Substitutions in a nanobody against an HD domain-containing protein

The target is an HD domain-containing protein from a Marinimicrobia bacterium.

Target sequence: MKYLWENNKELVNQLQRESKLFHSSIHGFKHWRTVEKNGLYLSQFNGGDPLVISHFAYFHDCMRVNEHRDDGHGLRGGKYALKNKDILELNEHQLDLLYKACTGHTGGRNPSCDTIACCWDADRLDIIRVDAKPDLQWYNTDVARDMVIKNDFTPIDN

Starting nanobody, numbered sequentially along its chain: EVQLVESGGGLVQAGGSLRLSCAASGSTFSTSYVGWYRQAPGKQRVVVASIGSDGTAHYSNSVKGRFTISRDNAKNTVYLQMNSLKPEDTAVYYCWLKTRSGNQYWGQGTQVTVSS

Here is the predicted structure of the unmutated complex.
Amino acid sequence: MKYLWENNKELVNQLQRESKLFHSSIHGFKHWRTVEKNGLYLSQFNGGDPLVISHFAYFHDCMRVNEHRDDGHGLRGGKYALKNKDILELNEHQLDLLYKACTGHTGGRNPSCDTIACCWDADRLDIIRVDAKPDLQWYNTDVARDMVIKNDFTPIDN
Amino acid sequence: EVQLVESGGGLVQAGGSLRLSCAASGSTFSTSYVGWYRQAPGKQRVVVASIGSDGTAHYSNSVKGRFTISRDNAKNTVYLQMNSLKPEDTAVYYCWLKTRSGNQYWGQGTQVTVSS
């Protein structure tokens, strides 16, 4: 499976220059790569657009300014993705999905499609590493919900 | 160390059925996730189905309702019953096992060819 961080070095370099938390162990590039891995795994079962899911991983948190409550960071990430659309190989529909996935990722619970469901579940599966007790109501894909119910994340662990 | 040996591949007409088997060596089968991936010519290897140690199965959208994964822990074997086969199902099918410690193992693959 080929990941966006391997395929688009220009994007990675730009994020490194412009994202305040790029090197954060919590909300930085390591987290983004894990979200991409999780989302692409989920999409093989659930469906959804793997290109949008891959890009969501890198844009959803890229405009965070702190590791705590950061109202509006999803919207800033989505706007940043649209600003940089010329280095993204996404059509207008994909860009719209990416924007909506980013904007709603913090508080959204009812994703409008399979793509957004994979995006949000992928992110929330990695956030578990800082949360002792995941809440099933935040997960929408069958595979993610199964892992949460069992408290067994073997399918996505390294 | 785990070895995986697939069998049951072959040539079949569209609409037909095949049953794949994968025998695993070692004592970790009963606690592992097991499943099937496939790789069509020129394409990436993609998941077909997985089954956890408790028997909970998940299927890719392209095979839901047509394929059934099952496991027999006493025989250390995972099965894939493939019904209503389509030419698009033509691929090399790989058995896959992932232990709770995160180690992954792959079989050699078995060719499935569905003629129209």
């Amino acid at each position: 499976m080929k990941y966006l961080w391997e395929n688009n070095k220009e994007l990675v370099n730009q994020l490194q220059r412009e994202s305040k938390l790029f090197h954060s162990s919590i909300h930085g590039f390591k987290h983004w790569r894990t979200v991409e891995k999780n989302g692409l795994y989920l999409s093989q079962f659930n469906g959804g657009d793997p290109l949008v899911i891959s890009h969501f991983a890198y844009f959803h948190d890229c405009m965070r300014v702190n590791e705590h409550r950061d109202d509006g960071h999803g919207l800033r990430g989505g706007k940043y993705a649209l600003k940089n659309k010329d280095i993204l190989e996404l059509n207008e529909h994909q860009l719209d999905l990416l924007y909506k996935a980013c904007t709603g990722h913090t508080g959204g619970r009812n994703p409008s499609c399979d793509t957004i469901a994979c995006c949000w579940d992928a992110d929330r599966l990695d956030i578990i590493r800082v949360d002792a007790k995941p809440d099933l109501q935040w997960y929408n894909t069958d595979v993610a919900r199964d892992m949460v119910i069992k408290n067994d994340f073997t399918p996505i662990d390294n | 160390e785990v070895q995986l040996v697939e069998s049951g591949g072959g040539l079949v007409q569209a609409g037909g059925s095949l049953r794949l088997s994968c025998a695993a060596s070692g004592s970790t089968f009963s606690t592992s996730y097991v499943g099937w991936y496939r790789q069509a010519p020129g394409k990436q290897r993609v998941v077909v189905a997985s089954i956890g140690s408790d028997g909970t199965a998940h299927y890719s959208n392209s095979v839901k309702g047509r394929f059934t994964i099952s496991r027999d822990n006493a025989k250390n074997t995972v099965y894939l019953q493939m019904n209503s086969l389509k030419p698009e199902d033509t691929a090399v099918y790989y058995c896959w096992l992932k232990t709770r410690s995160g180690n992954q193992y792959w079989g050699q693959g078995t060719q499935v060819t569905v003629s129209s």

Every structure and binding outcome here comes from computation, and none from measurement.

Step 1. Is binding tighter or looser with threonine in place of the binder's Tyr33, valine in place of Ser50 and tyrosine in place of His58?

Prediction: Much looser. In the starting design, Tyr33 rests on target Thr154 and Pro155, and Ser50 grazes target Phe45. His58 lies against target Phe45, Asp142 and Val143 and hydrogen-bonds to Asp146. The variant cannot be placed reliably, and no single substitution can be blamed. The starting design remains the baseline, the best design so far.

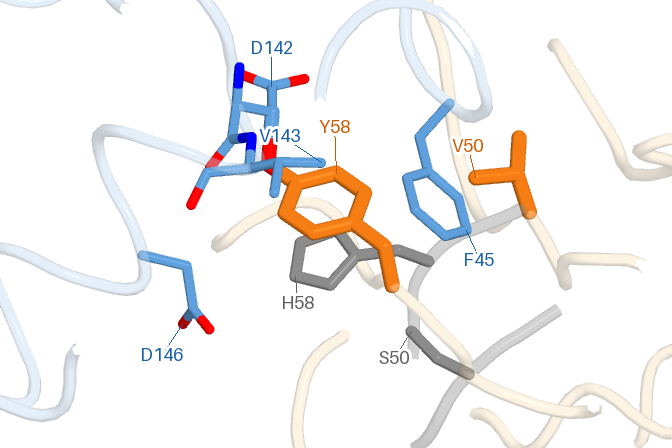
Tyrosine replacing His58 and valine replacing Ser50 (old side chains gray, new orange), with target Phe45 and Asp146 in blue. These views use one predicted model apiece and draw its polar contacts as dashes; only those that persist from model to model count as bonds in the text.

Step 2. Is asparagine in place of the binder's Ser50 favourable or unfavourable for binding?

Prediction: Favourable. Serine only brushes target Phe45, whereas asparagine hydrogen-bonds to target Tyr41. The longer amide side chain probably supplies the necessary reach. Asn50 joins the baseline.

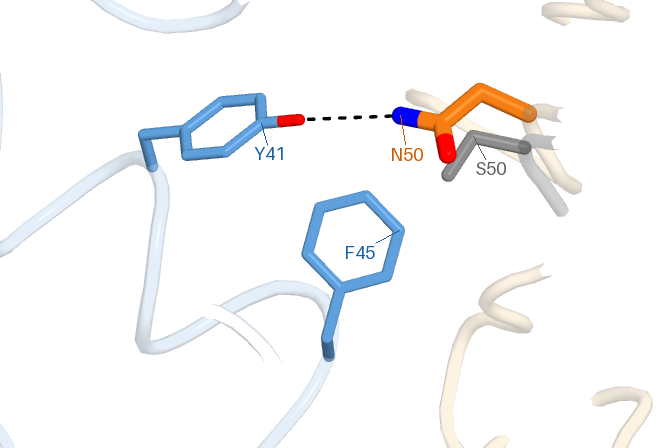
Asparagine in place of Ser50, with target Tyr41 and Phe45.

Step 3. Would arginine in place of the binder's Tyr33 be a gain or a loss for binding?

Prediction: A large loss. A flexible, charged side chain replaces the CDR1 ring that lies against target Thr154 and Pro155, and no dependable binding position emerges. In this setting, arginine apparently cannot make up for the ring. The baseline stands.

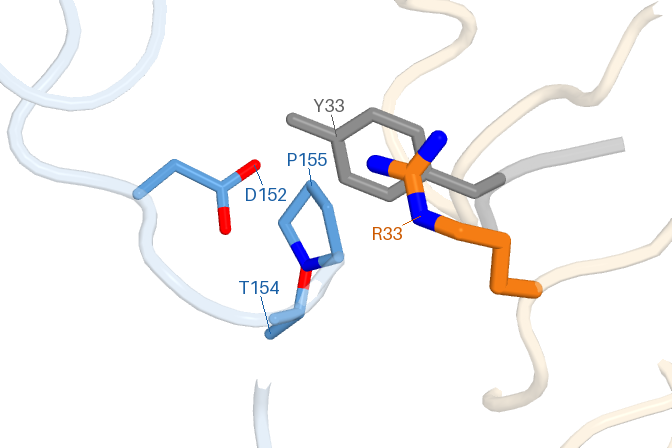
Arginine in place of Tyr33, with target Asp152, Thr154 and Pro155.

Step 4. Tighter or looser binding with histidine in place of both Tyr33 and Asn50, and tyrosine in place of His58, on the binder?

Prediction: Far looser, so all three are dropped. The original residues supply the contact with target Thr154 and Pro155 and the hydrogen bonds to target Tyr41 and Asp146. The variant's placement is uncertain. Tyr58 also appears in step 1, but neither step isolates it.

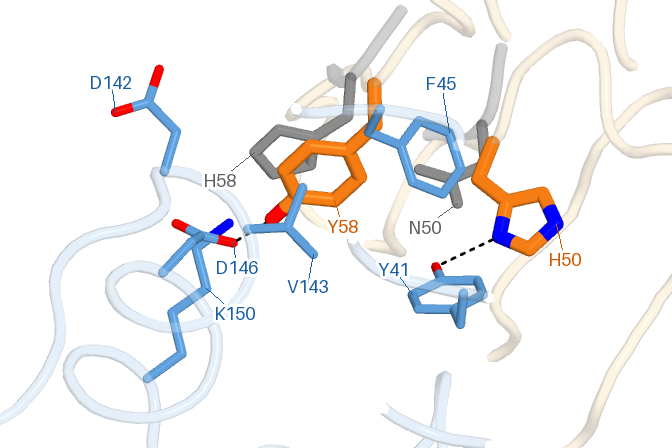
Tyrosine replacing His58 and histidine replacing Asn50, with target Tyr41, Phe45 and Asp146.

Step 5. Is it favourable or unfavourable to put phenylalanine in place of the binder's Tyr33, and glutamate in place of both Asp54 and Thr56?

Prediction: Strongly unfavourable, and the baseline holds. In CDR2, Asp54 forms a salt bridge with target Lys150, and Thr56 hydrogen-bonds to the same lysine. Glutamate can pair with lysine, and phenylalanine keeps an aromatic ring, yet the variant has no trustworthy pose to show what goes astray.

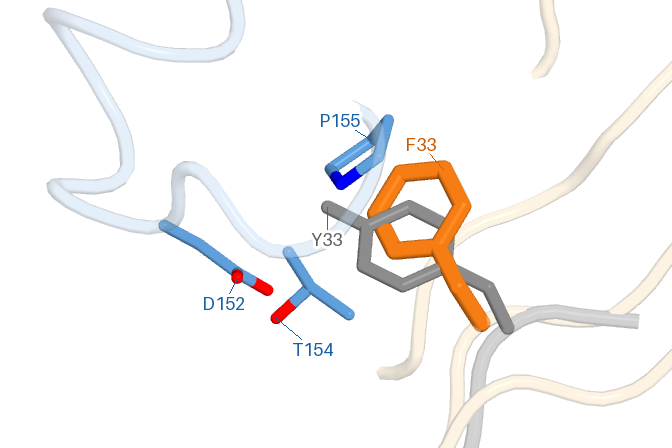
Phenylalanine in place of Tyr33, with target Asp152, Thr154 and Pro155.

Step 6. Would glutamate in place of the binder's Tyr33, with phenylalanine in place of Tyr59, be a gain or a loss?

Prediction: A large loss, and neither is kept. The complex cannot be modelled reliably. Since Tyr59 only skims target Phe45, the likelier cause is trading the ring on target Thr154 and Pro155 for a carboxylate, though the two substitutions are not separated.

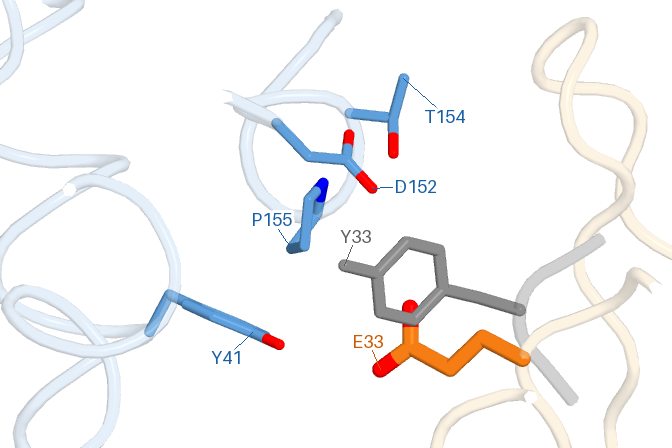
Glutamate in place of Tyr33, with target Tyr41, Asp152, Thr154 and Pro155.

Step 7. Tighter or looser with leucine in place of the binder's Tyr33 and histidine in place of Tyr59?

Prediction: Neither, really. Leucine keeps the contact with target Pro155 but not Thr154, and histidine meets target Phe45 as lightly as tyrosine does. This suggests that position 33 can cover the proline without an aromatic ring. The baseline is unchanged.

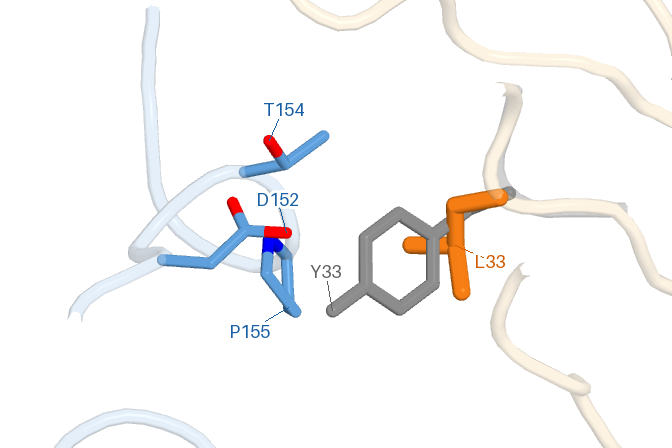
Leucine in place of Tyr33, with target Asp152, Thr154 and Pro155.

Step 8. Is arginine in place of the binder's Tyr33, with serine in place of Asp54, favourable or unfavourable?

Prediction: Strongly favourable, and both enter the baseline. The binder shifts on the target. Arg33 lies against target Pro155 and hydrogen-bonds to the backbone of Pro155 and Asp157, a role suited to its long side chain rich in donors. Position 54 trades its salt bridge with target Lys150 for close contact and a backbone hydrogen bond with Thr154.

Binder Ser53 and Thr56 gain backbone hydrogen bonds to target Thr154 and Asp152 respectively, while binder Val47, Lys64 and Lys98 lose hydrogen bonds. Only Ser54 distinguishes this variant from that of step 3, so it seems to permit an arrangement that suits arginine. Serine alone is untested.

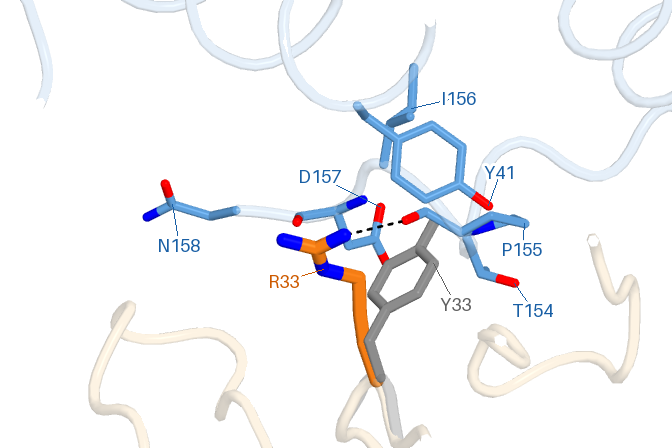
Arginine in place of Tyr33, with the old binder overlaid on the new pose, beside target Pro155 and Asp157.

Step 9. Would aspartate in place of the binder's Ser53 be a gain or a loss?

Prediction: A large loss, so serine stays. Ser53 makes a backbone hydrogen bond to target Thr154, and the variant finds no convincing placement. A negative charge may be unwelcome near target Asp157.

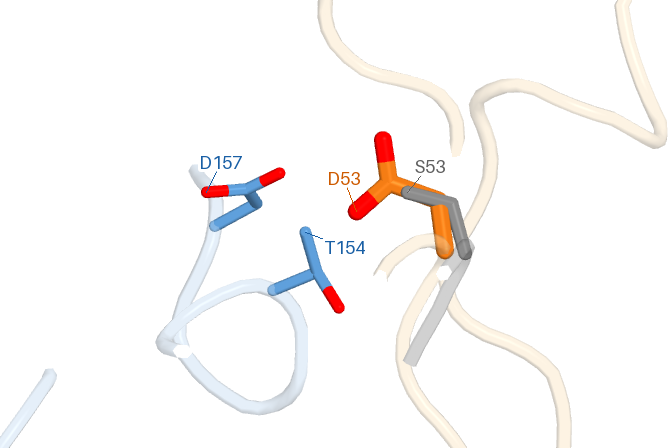
Aspartate in place of Ser53, overlaid on the earlier pose, with target Thr154 and Asp157.

Step 10. Tighter or looser with isoleucine in place of the binder's Thr28 and glutamate in place of Gln104?

Prediction: Looser, and neither is kept. These CDR1 and CDR3 positions make no consistent target contact before or after. Elsewhere, binder Asn50 loses its packing against target Tyr41 and Phe45, and binder Ser53 its bond to target Thr154, while binder Ser54 and Lys64 gain polar contacts. The contacts do not explain these indirect effects.

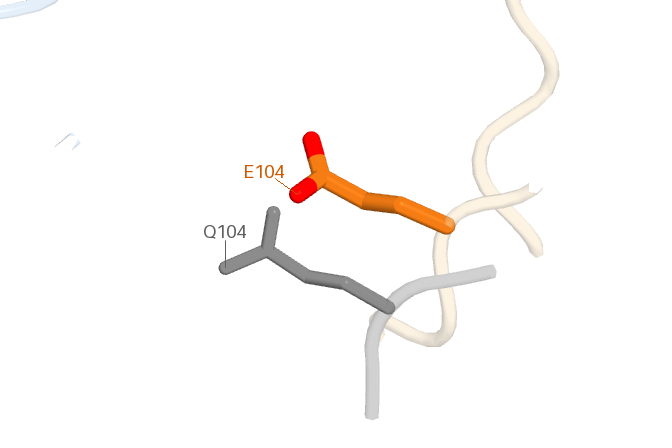
Glutamate in place of Gln104, with no target residue near enough to draw.

Step 11. Is it favourable or unfavourable to put asparagine in place of the binder's Gly52 and Ser101, and methionine in place of His58?

Prediction: Strongly unfavourable, and the baseline holds. His58 now hydrogen-bonds to target Tyr41 and Asp146 amid Phe45, Val143, Met147 and Pro155. Binder Gly52 lightly meets target Thr154 and Pro155, and binder Ser101 has no steady partner. Methionine cannot reproduce histidine's hydrogen bonds, and Asn52 may crowd the target, but without a reliable pose both explanations are tentative.

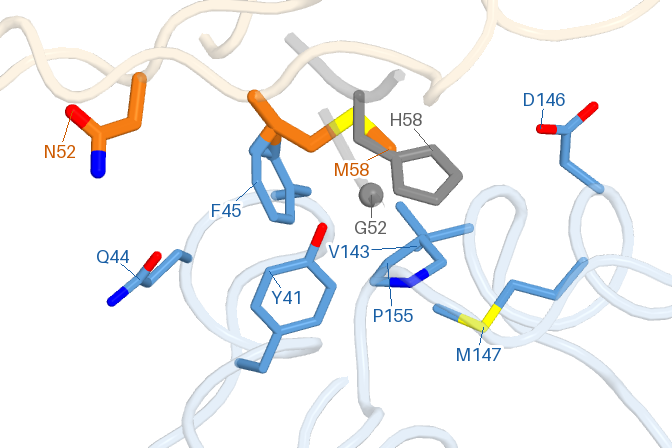
Methionine replacing His58 and asparagine replacing Gly52, with target Tyr41, Phe45, Asp146 and Pro155.

Step 12. Would glutamine in place of the binder's Arg100 be a gain or a loss?

Prediction: A large loss. This CDR3 arginine forms a salt bridge with target Asp157, whereas neutral glutamine merely grazes target Lys150. The binder moves, and its Arg33 and Ser53 lose their hydrogen bonds to target Pro155 and Thr154. The charge pair probably helps hold this baseline in position, and Arg100 stays.

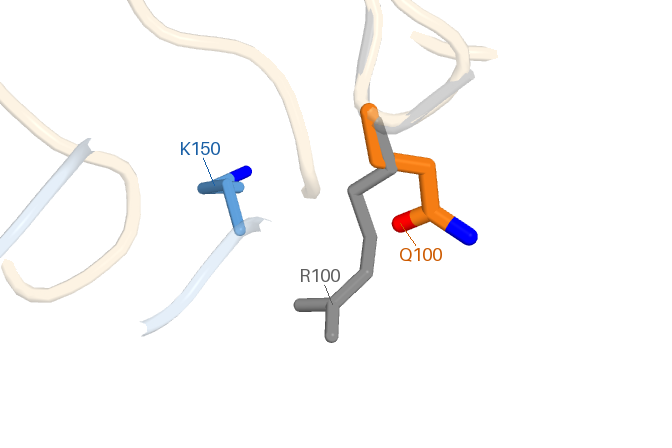
Glutamine in place of Arg100, with the old binder overlaid on the new pose, beside target Lys150.

Step 13. Tighter or looser with tyrosine in place of the binder's Gly52 and isoleucine in place of Ser54?

Prediction: Much looser, and both are discarded. Gly52 sits just within reach of target Thr154 and Pro155, and Ser54 makes a backbone hydrogen bond to that threonine. The variant has no well-defined placement, perhaps because bulky side chains do not fit so near the target loop.

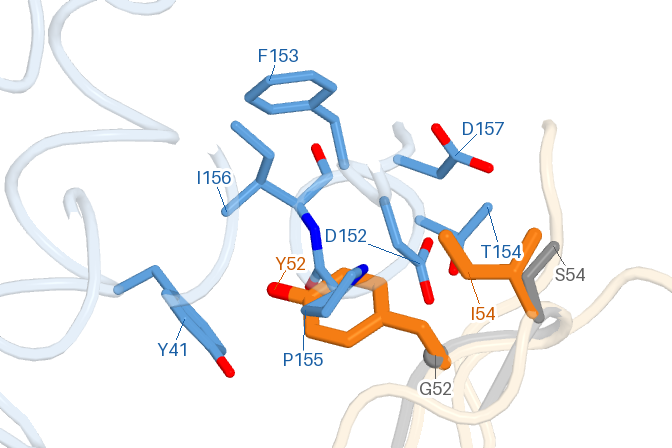
Isoleucine replacing Ser54 and tyrosine replacing Gly52, overlaid on the earlier pose, with target Thr154 and Pro155.

Step 14. Is it favourable or unfavourable to put serine in place of the binder's Asn50, isoleucine in place of Thr99 and asparagine in place of Ser101?

Prediction: Favourable, and all three enter the baseline. Where Ser101 has no steady contact, Asn101 hydrogen-bonds to target Asn158, including backbone to backbone. Position 99 only brushes Asn158 either way. Restoring Ser50 gives up the hydrogen bond to target Tyr41 and leaves faint contact with Tyr41 and Phe45. The Asn101 bonds plausibly outweigh that loss, although no variant isolates them.

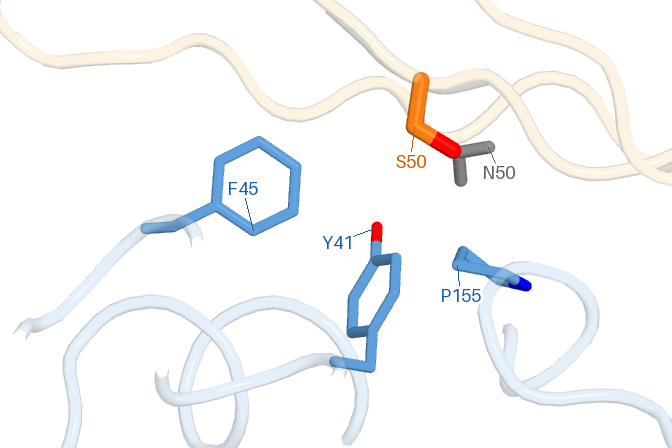
Serine in place of Asn50, with target Tyr41, Phe45 and Pro155.

Step 15. Would asparagine in place of the binder's Ser54 be a gain or a loss?

Prediction: Neither one. Both residues lie against target Thr154 and make a backbone hydrogen bond to it, so either small, neutral, polar side chain seems to serve. The baseline keeps serine.

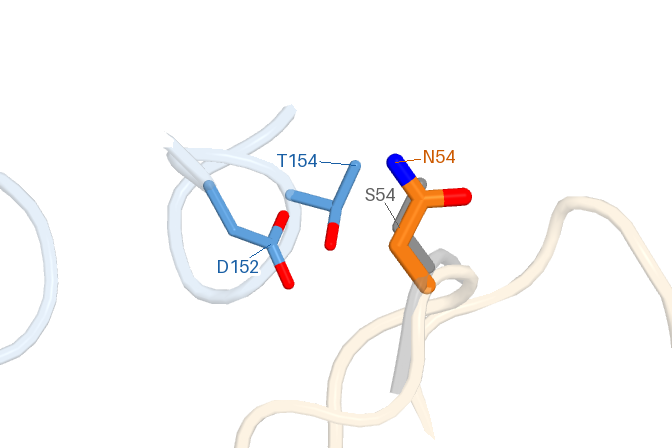
Asparagine in place of Ser54, with target Asp152 and Thr154.

Step 16. Tighter or looser with glycine in place of both Ser54 and Arg100 on the binder?

Prediction: Far looser, so the baseline stands. Ser54 rests against target Thr154, while Arg100 now only skims target Asp157 and Asn158. The variant cannot be positioned with confidence. Added loop flexibility or the missing positive charge could be responsible.

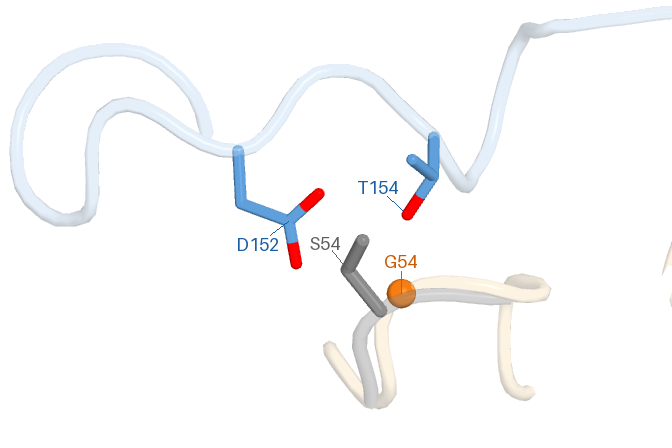
Glycine in place of Ser54, with target Asp152 and Thr154.

Step 17. Is it favourable or unfavourable to put aspartate in place of the binder's Gly52, lysine in place of Tyr59 and tryptophan in place of Arg100?

Prediction: Strongly unfavourable, and none is kept. All three original residues touch the target lightly: Gly52 at Thr154 and Pro155, Tyr59 at Phe45, and Arg100 at Asp157 and Asn158. No credible pose results, and such faint contacts do not explain why. Crowding at 52 and lost charge at 100 are possibilities.

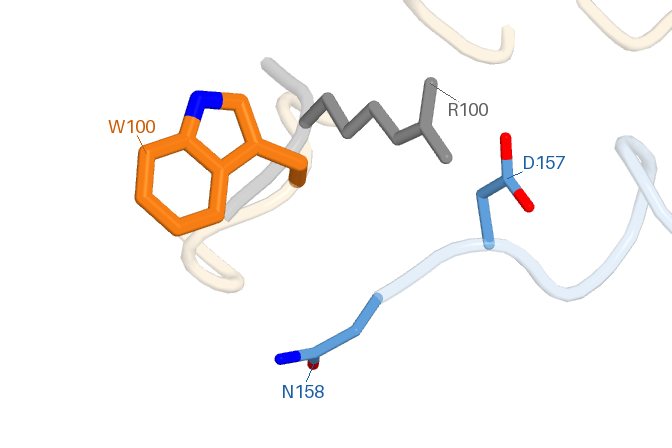
Tryptophan in place of Arg100, overlaid on the earlier pose, with target Asp157 and Asn158.

The best design overall comes from step 14. It differs from the start by Arg33, Ser54, Ile99 and Asn101, and is predicted to bind far better, with a confidently modelled interface.

Final sequence: EVQLVESGGGLVQAGGSLRLSCAASGSTFSTSRVGWYRQAPGKQRVVVASIGSSGTAHYSNSVKGRFTISRDNAKNTVYLQMNSLKPEDTAVYYCWLKIRNGNQYWGQGTQVTVSS

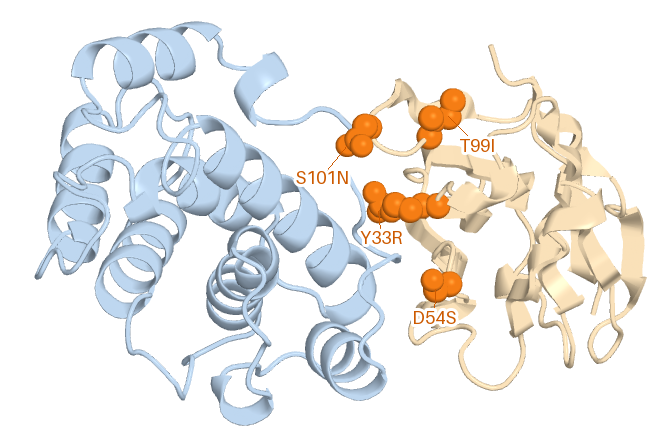
The whole final complex, with the target pale blue, the binder pale orange and side chains that differ from the start as orange spheres.

The predictions favour a binder that engages two parts of this target. On the target's helices, binder His58 offers a ring that fits among hydrophobic residues while hydrogen-bonding to Tyr41 and Asp146. From the binder's framework, Tyr37 hydrogen-bonds to target Gln44, and Val47 lies against target Gln44 and Phe45.

Along the target's acidic terminal loop, Asp152 to Asn158, they favour hydrogen bonds, many involving backbone. That means arginine at binder position 33, together with serine or asparagine at 54, small polar residues at 53 and 56, and probably asparagine at 101. Arginine is worth keeping at 100, and glycine seems safest at 52.

The predictions argue against aspartate at 53, arginine at 33 while Asp54 remains, and glutamine at 100. Replacing Gly52 or His58 also looks risky, although those positions are only ever changed alongside others.